User: How does this antibody Fv sit on its target, an Activator of Hsp90 ATPase 1 family protein?

Target: MAQEPVFQYTHVEAGLVENVVLRPTESSETYPSGWKYTLHLGTLEDLTLVRFDNAHEDTKGHEHHTAAGDVDDVTFPGMEELLVDFWASADEYWEAVGGDPPRPY

Starting design: VH: EVQLVQSGAEVKKPGESLKISCKGSGYDFTSSFIGWVRQMPGKGLEWMGYILPGSSRTRYSEKFKVQVTISADKSISTAYLQWSSLKASDTAMYYCARQTGFLNDIPAYDVWGQGTLVTVSS VL: DIVMTQTPLSLSVTPGQPASISCRSSQSVTDEVWGKGLHWYLQKPGQSPQLLIYEASNRFSGVPDRFSGSGSGTDFTLKISRVEAEDVGVYYCMQNLRSPHTFGQGTKVEIK

Backbone model:
């Protein structure tokens, strides 16, 4: 059973929307990693630029979606590591639009 | 018991290479950041950069970006700070420190190594 | 880079008296999402730095309750209600809200 988010935020700037939701879960057949998460960067017009999620972890694992429409399975490196990977990808877009979301890491 | 143990003091000449180490124990090495901090003789603390060993991602202070390389070998829970060509101005104490991830209760550098004194002189 | 400015840079304190150290940042180190990315460290003579206060006001494990922190935004304060001999050393504020992480210049606390 997923708990309430231990961490979530939305940052909107310069036409982009970054949304992060992290929920700890007990490790289970549904969420073997112990996490249910969505890491998303998109436009105000609902175009996805970068997304990591595990909505179907038990059947499809950890998915990585790109602006080109690719869907890749990725190995889960850990929740901190995945968030840092997401930020690195998202920051390419933030730099292009001159946005400056906080990055404490 | 969480510990960071650094390699011993070094006495080097300008132009020599050097790689110093920081070994972590008592925690999941791959899920926390290892930062490097310089303290020149009689001076304050300067953040140099960090590595997240699980992904090998690094970030550097611009001042140090081309002067040092930060790396890690997660199979032996060890982070490294490396110079290809030392200068006399690199003489300093170098600390490693663990920053727990933001998902933990204490998102700060909470455990520090004992320091590695590097002396570079002709 | 966020510049962290401490005042005073040096304190000489009679044992048992209070001490107060100010830290001012060149831009906010407080964020609605990430909280207060401001921390205090003590470096005792000949030792590594040690964490005292994290997120402006939380005492780290084992830190005596005579140490307290406060502040938000750009202005932060560390207070020692009664300075003891073991409190001598250099105190640093540090922000990690934005890269590069930055330290203040340090405040040297001595017993007179």
């Amino acid at each position: 059973m997923a708990q309430e988010p231990v961490f979530q935020y939305t940052h909107v700037e310069a036409g982009l929307v970054e949304n992060v939701v992290l929920r700890p879960t007990e490790s289970s057949e549904t969420y073997p990693s112990g996490w249910k998460y969505t890491l998303h960067l998109g436009t105000l017009e609902d175009l996805t630029l970068v997304r990591f999620d595990n909505a179907h972890e038990d059947t499809k694992g950890h998915e990585h979606h790109t602006a080109a429409g690719d869907v890749d399975d990725v190995t889960f490196p850990g929740m901190e590591e995945l968030l840092v990977d997401f930020w690195a990808s998202a920051d390419e877009y933030w730099e292009a639009v001159g946005g400056d979301p906080p990055r404490p890491y | 018991e969480v510990q960071l143990v650094q390699s011993g003091a070094e006495v080097k000449k300008p132009g020599e290479s050097l790689k110093i180490s920081c070994k972590g124990s008592g925690y999941d090495f791959t899920s926390s950041f290892i930062g490097w901090v310089r303290q020149m003789p009689g001076k304050g603390l300067e953040w140099m950069g960090y590595i997240l060993p699980g992904s090998s991602r690094t970030r550097y202070s611009e001042k140090f970006k081309v002067q040092v390389t930060i790396s890690a070998d997660k199979s032996i829970s060890t982070a490294y700070l490396q110079w290809s060509s030392l200068k006399a101005s690199d003489t300093a104490m170098y600390y490693c420190a663990r920053q727990t991830g933001f998902l933990n209760d204490i998102p700060a550098y909470d455990v520090w190594g004992q320091g590695t004194l590097v002396t570079v002189s002709s | 880079d966020i510049v962290m400015t401490q005042t005073p840079l040096s304190l000489s304190v009679t044992p048992g008296q209070p001490a107060s150290i100010s830290c001012r940042s060149s831009q906010s180190v407080t964020d609605e999402v990430w909280g207060k990315g401001l921390h205090w460290y003590l470096q005792k003579p000949g030792q590594s730095p040690q964490l005292l206060i994290y997120e402006a006001s939380n005492r780290f494990s084992g830190v005596p309750d005579r140490f307290s922190g406060s502040g938000s935004g750009t202005d932060f304060t560390l207070k020692i209600s009664r300075v003891e001999a073991e409190d001598v050393g250099v105190y640093y504020c540090m922000q990690n809200l934005r890269s590069p992480h930055t330290f203040g210049q340090g405040t040297k606390v001595e017993i007179k």

Reply: The heavy chain covers the helix bearing target E80, E81, V84 and D85, plus the terminal Y105. The light chain meets target F7, Y9, W87 and the loop from D100 to P104. Numbering is sequential along each chain. All structures and outcomes here are predictions, not measurements. Each step is compared with the reference, the best design so far.

User: Heavy-chain R57 touches target V84 and salt-bridges D85, while heavy-chain L103 contacts target L22, W35, M79 and E80. R57E with L103I: keep or toss?

Reply: Toss; predicted binding worsens. No reliable pose emerges. Glutamate may repel target D85, though the isoleucine could also contribute.

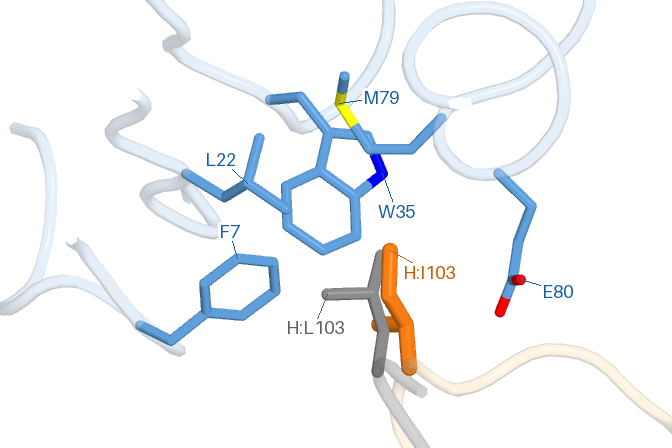
Heavy-chain L103I, old side chain gray and new orange, with target F7, L22, W35, M79 and E80 in blue. The close-ups each come from a single predicted structure, whose polar contacts are dashed; only those that persist from model to model count as bonds in the text.

User: Light-chain D31 grazes target P102. After D31I, does the Fv bind more or less avidly?

Reply: Far less avidly, the prediction suggests. The pose is uncertain, and so faint an original contact does not explain the loss.

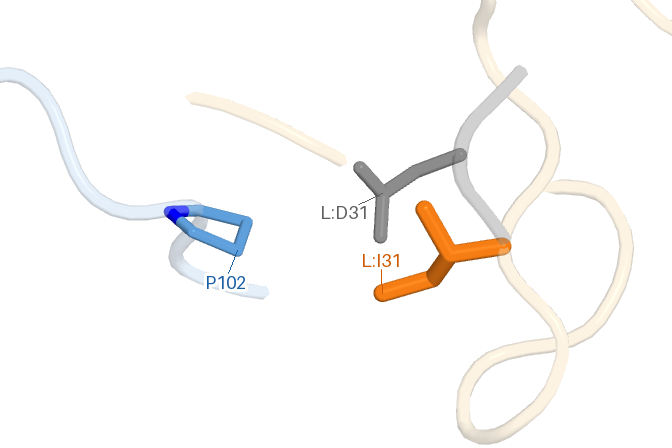
Light-chain D31I with target P102.

User: Heavy-chain F102 rests against target Y105, and its backbone hydrogen-bonds to target E80 and Y105. Does the F102N variant bind more tightly?

Reply: No, much less tightly in the model, with no dependable pose. Small, polar asparagine probably cannot replace the ring's packing.

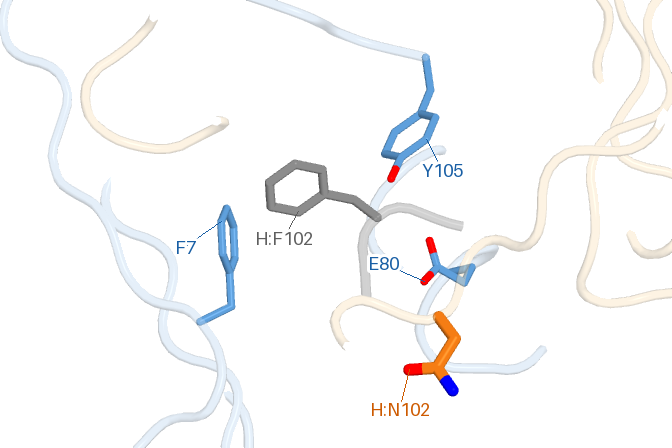
Heavy-chain F102N overlaid on the reference pose, with target F7, E80 and Y105.

User: Heavy-chain F33 lies against target V84 and Y105. Would pairing F33Q with heavy-chain F102N leave the Fv binding any differently from the reference?

Reply: Yes, far more weakly, as predicted, and the pose is unresolved. F102N alone already costs heavily, so the effect of F33Q is unclear.

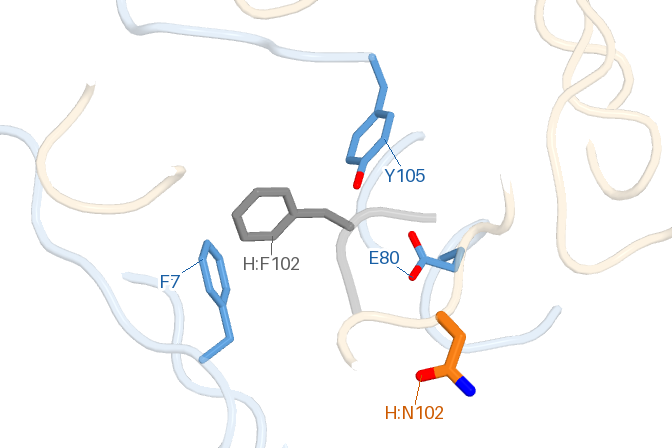
Heavy-chain F102N from the paired variant, overlaid on the reference pose, with target F7, E80 and Y105.

User: Heavy-chain N104 brushes target E80, and light-chain W34 spans target F7, Y9, W87, P102 and P104. Would N104G with W34Y strengthen the grip?

Reply: No, the modelled grip weakens, leaving no trustworthy pose. A smaller ring or a more flexible heavy-chain loop could be responsible.

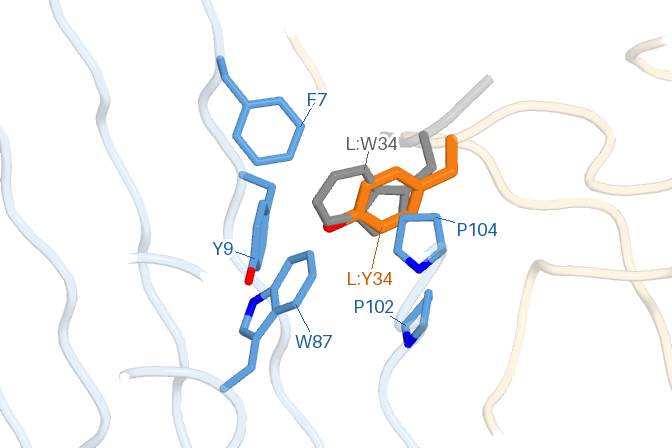
Light-chain W34Y with target F7, Y9, W87, P102 and P104.

User: Heavy-chain S31 just reaches target E80 and E81. Evaluate the effect of S31D on affinity.

Reply: There is no discernible effect on computed affinity. The aspartate makes no lasting contact. New hydrogen bonds from heavy-chain G54 and S55 to target E81 may offset contacts lost elsewhere.

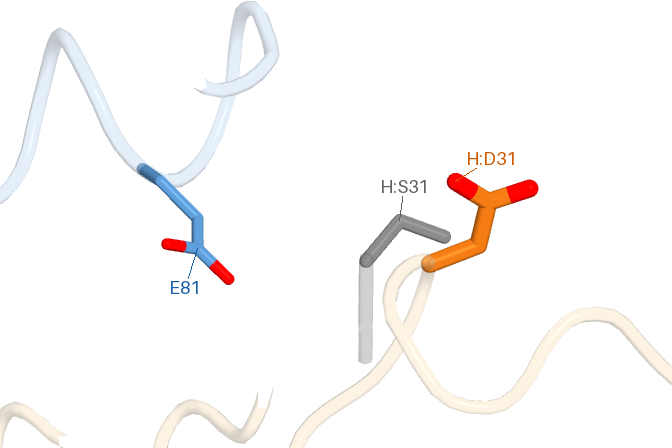
Heavy-chain S31D with target E81.

User: Heavy-chain L52 sits against target E81 and V84, and heavy-chain G54 skims E81. L52F with G54Y: keep or toss?

Reply: Keep; predicted binding improves greatly, making this the reference. F52 retains the leucine's partners, Y54 meets target P77 and E81, and heavy-chain R57 gains a salt bridge to target D91. Fuller coverage of the helix may help, but this step cannot separate the substitutions.

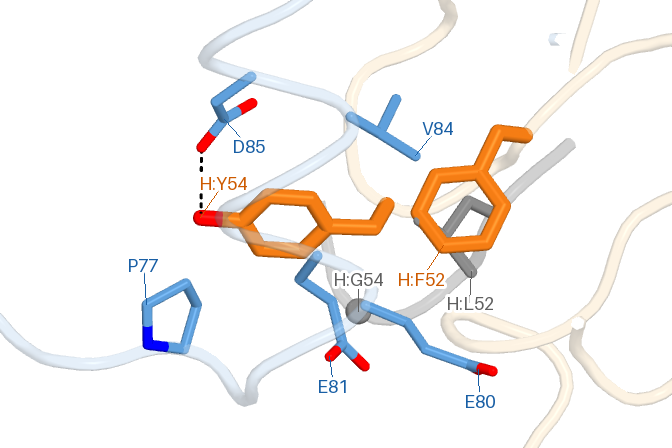
Heavy-chain L52F and G54Y with target P77, E80, E81, V84 and D85.

User: Light-chain W34 now contacts target F7, W87 and R103 through Y105, and light-chain R98 touches target P102. After W34Y with R98Y, is binding more or less avid?

Reply: Less avid, by prediction. Y34 keeps most partners, exchanging target Y105 for P102, and Y98 still touches P102. Tryptophan's breadth or arginine's charge may be missed.

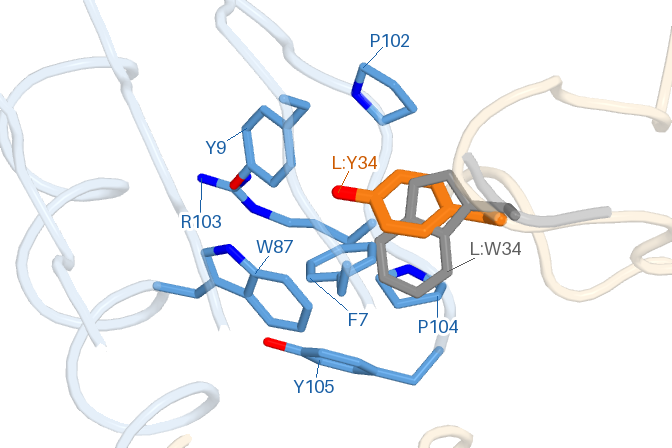
Light-chain W34Y with target F7, Y9, W87, P102, R103, P104 and Y105.

User: Heavy-chain F52 covers target E81 and V84, while light-chain L97 grazes target R103 and P104. Does the variant with F52G and L97F bind more tightly?

Reply: No, it is expected to bind far less tightly, and its placement is uncertain. Glycine presumably leaves a gap over the helix, and phenylalanine might crowd the target loop.

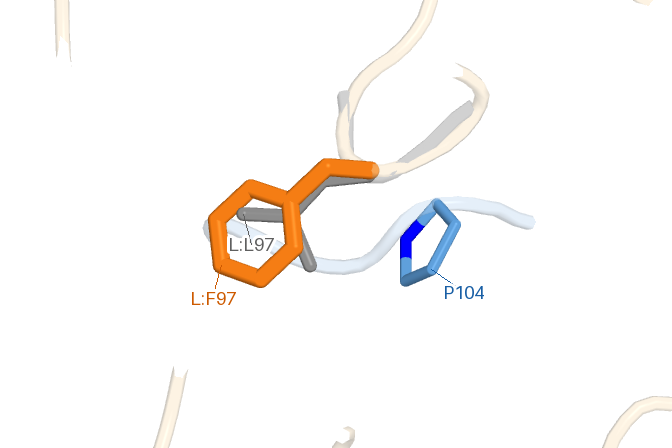
Light-chain L97F overlaid on the reference pose, with target P104.

User: Heavy-chain Y50 leans on target Y105. Would Y50L make the Fv bind any differently?

Reply: No, essentially no differently in the model. Leucine also reaches Y105, so a nonpolar contact seems sufficient. The reference keeps Y50.

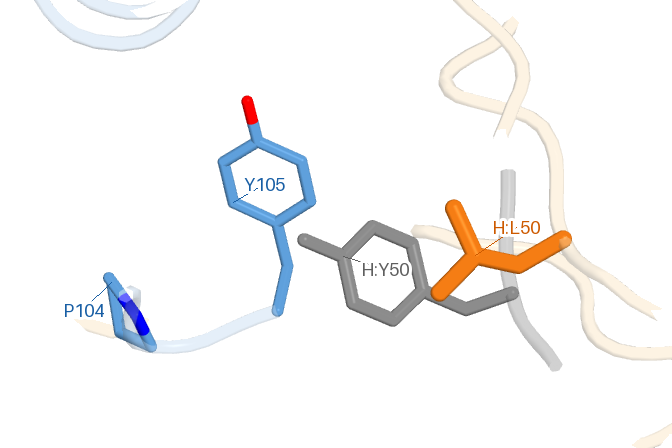
Heavy-chain Y50L with target P104 and Y105.

User: Heavy-chain F102 now nestles among target E80, L83, V84, W87 and Y105, with light-chain R98 on target P102. Would F102W with R98Y strengthen the grip?

Reply: No, they weaken the predicted grip. W102 gains target F7 but stops packing against E80 and V84, and Y98 finds no stable partner. Tryptophan may fit less well, although R98Y could account for the decline.

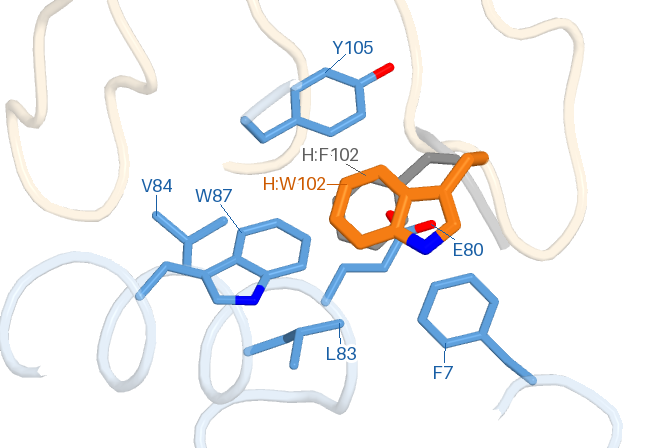
Heavy-chain F102W with target F7, E80, L83, V84, W87 and Y105.

User: Heavy-chain R59 hydrogen-bonds to the backbone of target Y105, near the like-charged target R103. Evaluate R59I together with heavy-chain F102M, in the pocket just described.

Reply: Computed affinity decreases. I59 has no persistent contact, and M102 keeps target L83, W87 and Y105 but loses packing against E80 and V84. Either loss could matter.

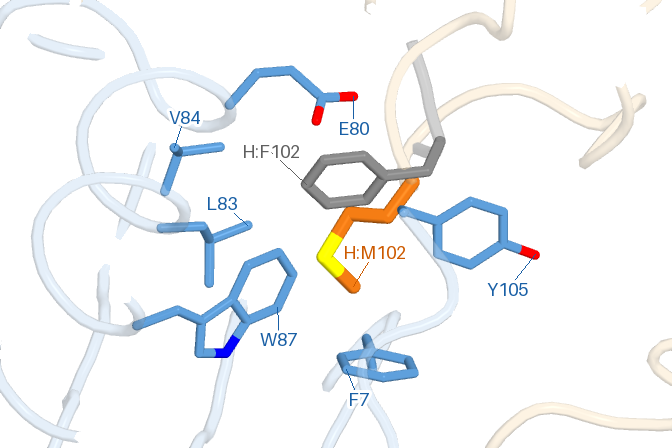
Heavy-chain F102M with target F7, E80, L83, V84, W87 and Y105.

User: Heavy-chain R59Y alone replaces that same arginine beside target Y105. Keep or toss?

Reply: Toss; modelled binding worsens sharply. Tyrosine lies against Y105 without the backbone hydrogen bond, and packing elsewhere against target V84, Y105 and P102 is lost. Arginine's flexible polar reach seems to suit this spot better than a ring.

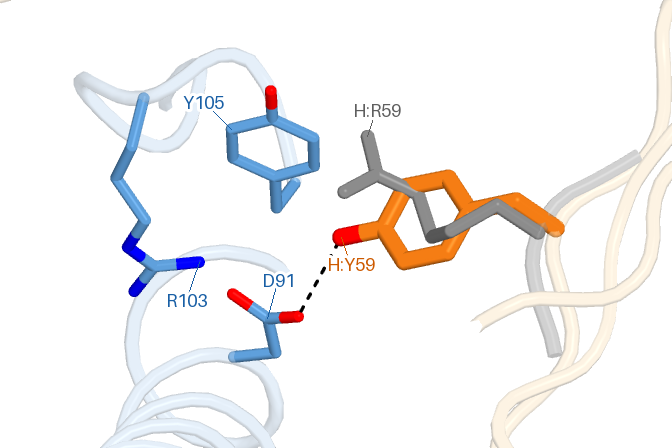
Heavy-chain R59Y with target D91, R103 and Y105.

User: Heavy-chain Y54 touches target P77 and E81. After Y54D, does the Fv bind more or less avidly?

Reply: Less avidly, the model suggests. Aspartate loses P77 and stays against E81, where the negative charges probably repel.

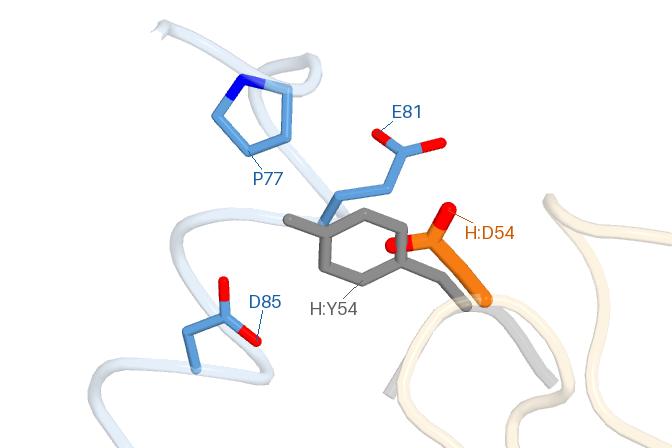
Heavy-chain Y54D with target P77, E81 and D85.

User: Heavy-chain T100 brushes target E80, and light-chain G37 has no consistent contact. Does the variant with T100P and G37Q bind more tightly?

Reply: Yes, more tightly by prediction, and both join the reference. The P100 backbone hydrogen-bonds to target Y105, Q37 meets target P104, and light-chain D31 and L97 settle against target P102. Proline may stiffen its loop while glutamine fills a gap, but their shares are unknown.

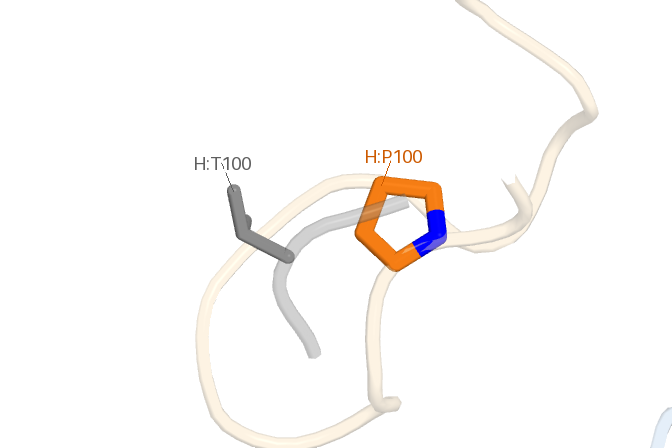
Heavy-chain T100P, with no target residue near enough to draw.

User: Would heavy-chain Y54G, removing the ring beside target P77 and E81, leave binding any different?

Reply: Yes, predicted binding is stronger, so the reference returns to glycine. G54 only skims E81, while heavy-chain F52 gains target E80 and heavy-chain S55 hydrogen-bonds to target D85. Glycine may let the loop settle closer, which suggests L52F drives the earlier paired gain.

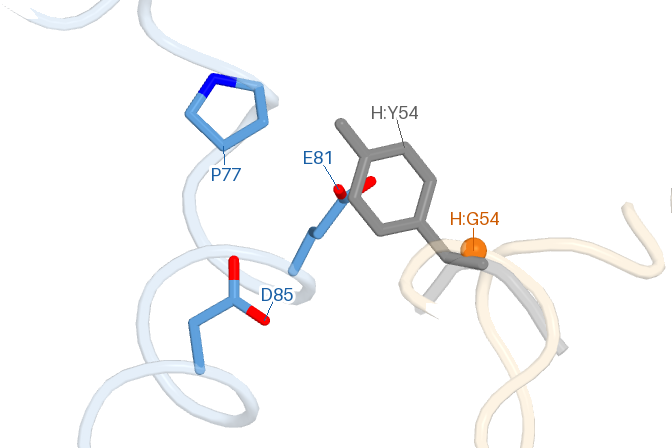
Heavy-chain Y54G with target P77, E81 and D85.

User: Heavy-chain F102 now contacts target F7, L83, W87 and Y105, its backbone bonded to target E80. Would F102T strengthen the grip?

Reply: No, the computed grip weakens greatly. Threonine adds a hydrogen bond to E80 but packs only against W87, probably leaving the hydrophobic pocket underfilled.

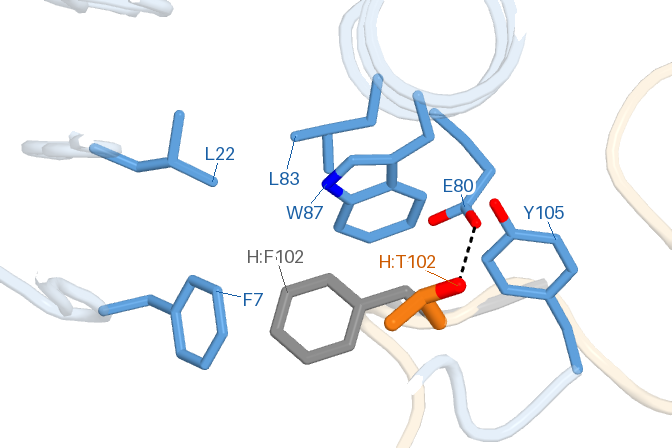
Heavy-chain F102T with target F7, L22, E80, L83, W87 and Y105.

User: Which design ranks highest?

Reply: The one carrying heavy-chain L52F and T100P with light-chain G37Q. It is predicted to bind far better than the start, with a confidently modelled interface.

Final design: VH: EVQLVQSGAEVKKPGESLKISCKGSGYDFTSSFIGWVRQMPGKGLEWMGYIFPGSSRTRYSEKFKVQVTISADKSISTAYLQWSSLKASDTAMYYCARQPGFLNDIPAYDVWGQGTLVTVSS VL: DIVMTQTPLSLSVTPGQPASISCRSSQSVTDEVWGKQLHWYLQKPGQSPQLLIYEASNRFSGVPDRFSGSGSGTDFTLKISRVEAEDVGVYYCMQNLRSPHTFGQGTKVEIK

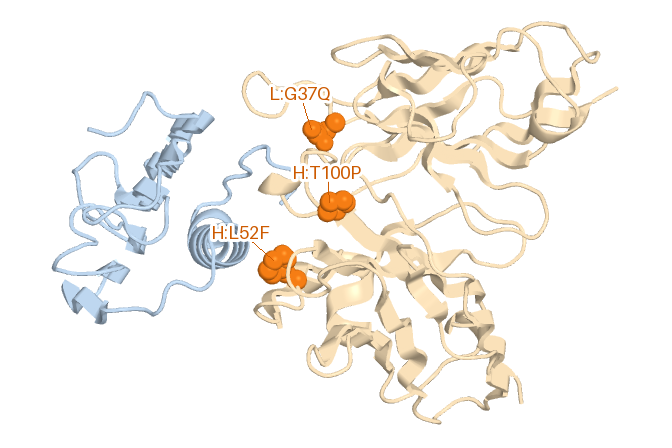
The final complex, target pale blue and binder pale orange, with side chains that differ from the start as orange spheres.

User: What does this target want from a binder?

Reply: The predictions favor phenylalanine at heavy-chain 102, filling the pocket of target F7, L83, W87 and Y105, and another at heavy-chain 52 over the helix, with glycine at 54. Heavy-chain P100 and light-chain Q37 are favored as a pair.

They also support keeping heavy-chain R59, which finally salt-bridges target D91, and light-chain D31 beside target P102. The case for positive heavy-chain R57 and light-chain R98, nonpolar heavy-chain L103 and broad, aromatic light-chain W34 rests on contacts and paired substitutions only.

They disfavor small polar residues at heavy-chain 102, tyrosine at heavy-chain 59, and acidic side chains facing the acidic helix from heavy-chain 54 and probably 57.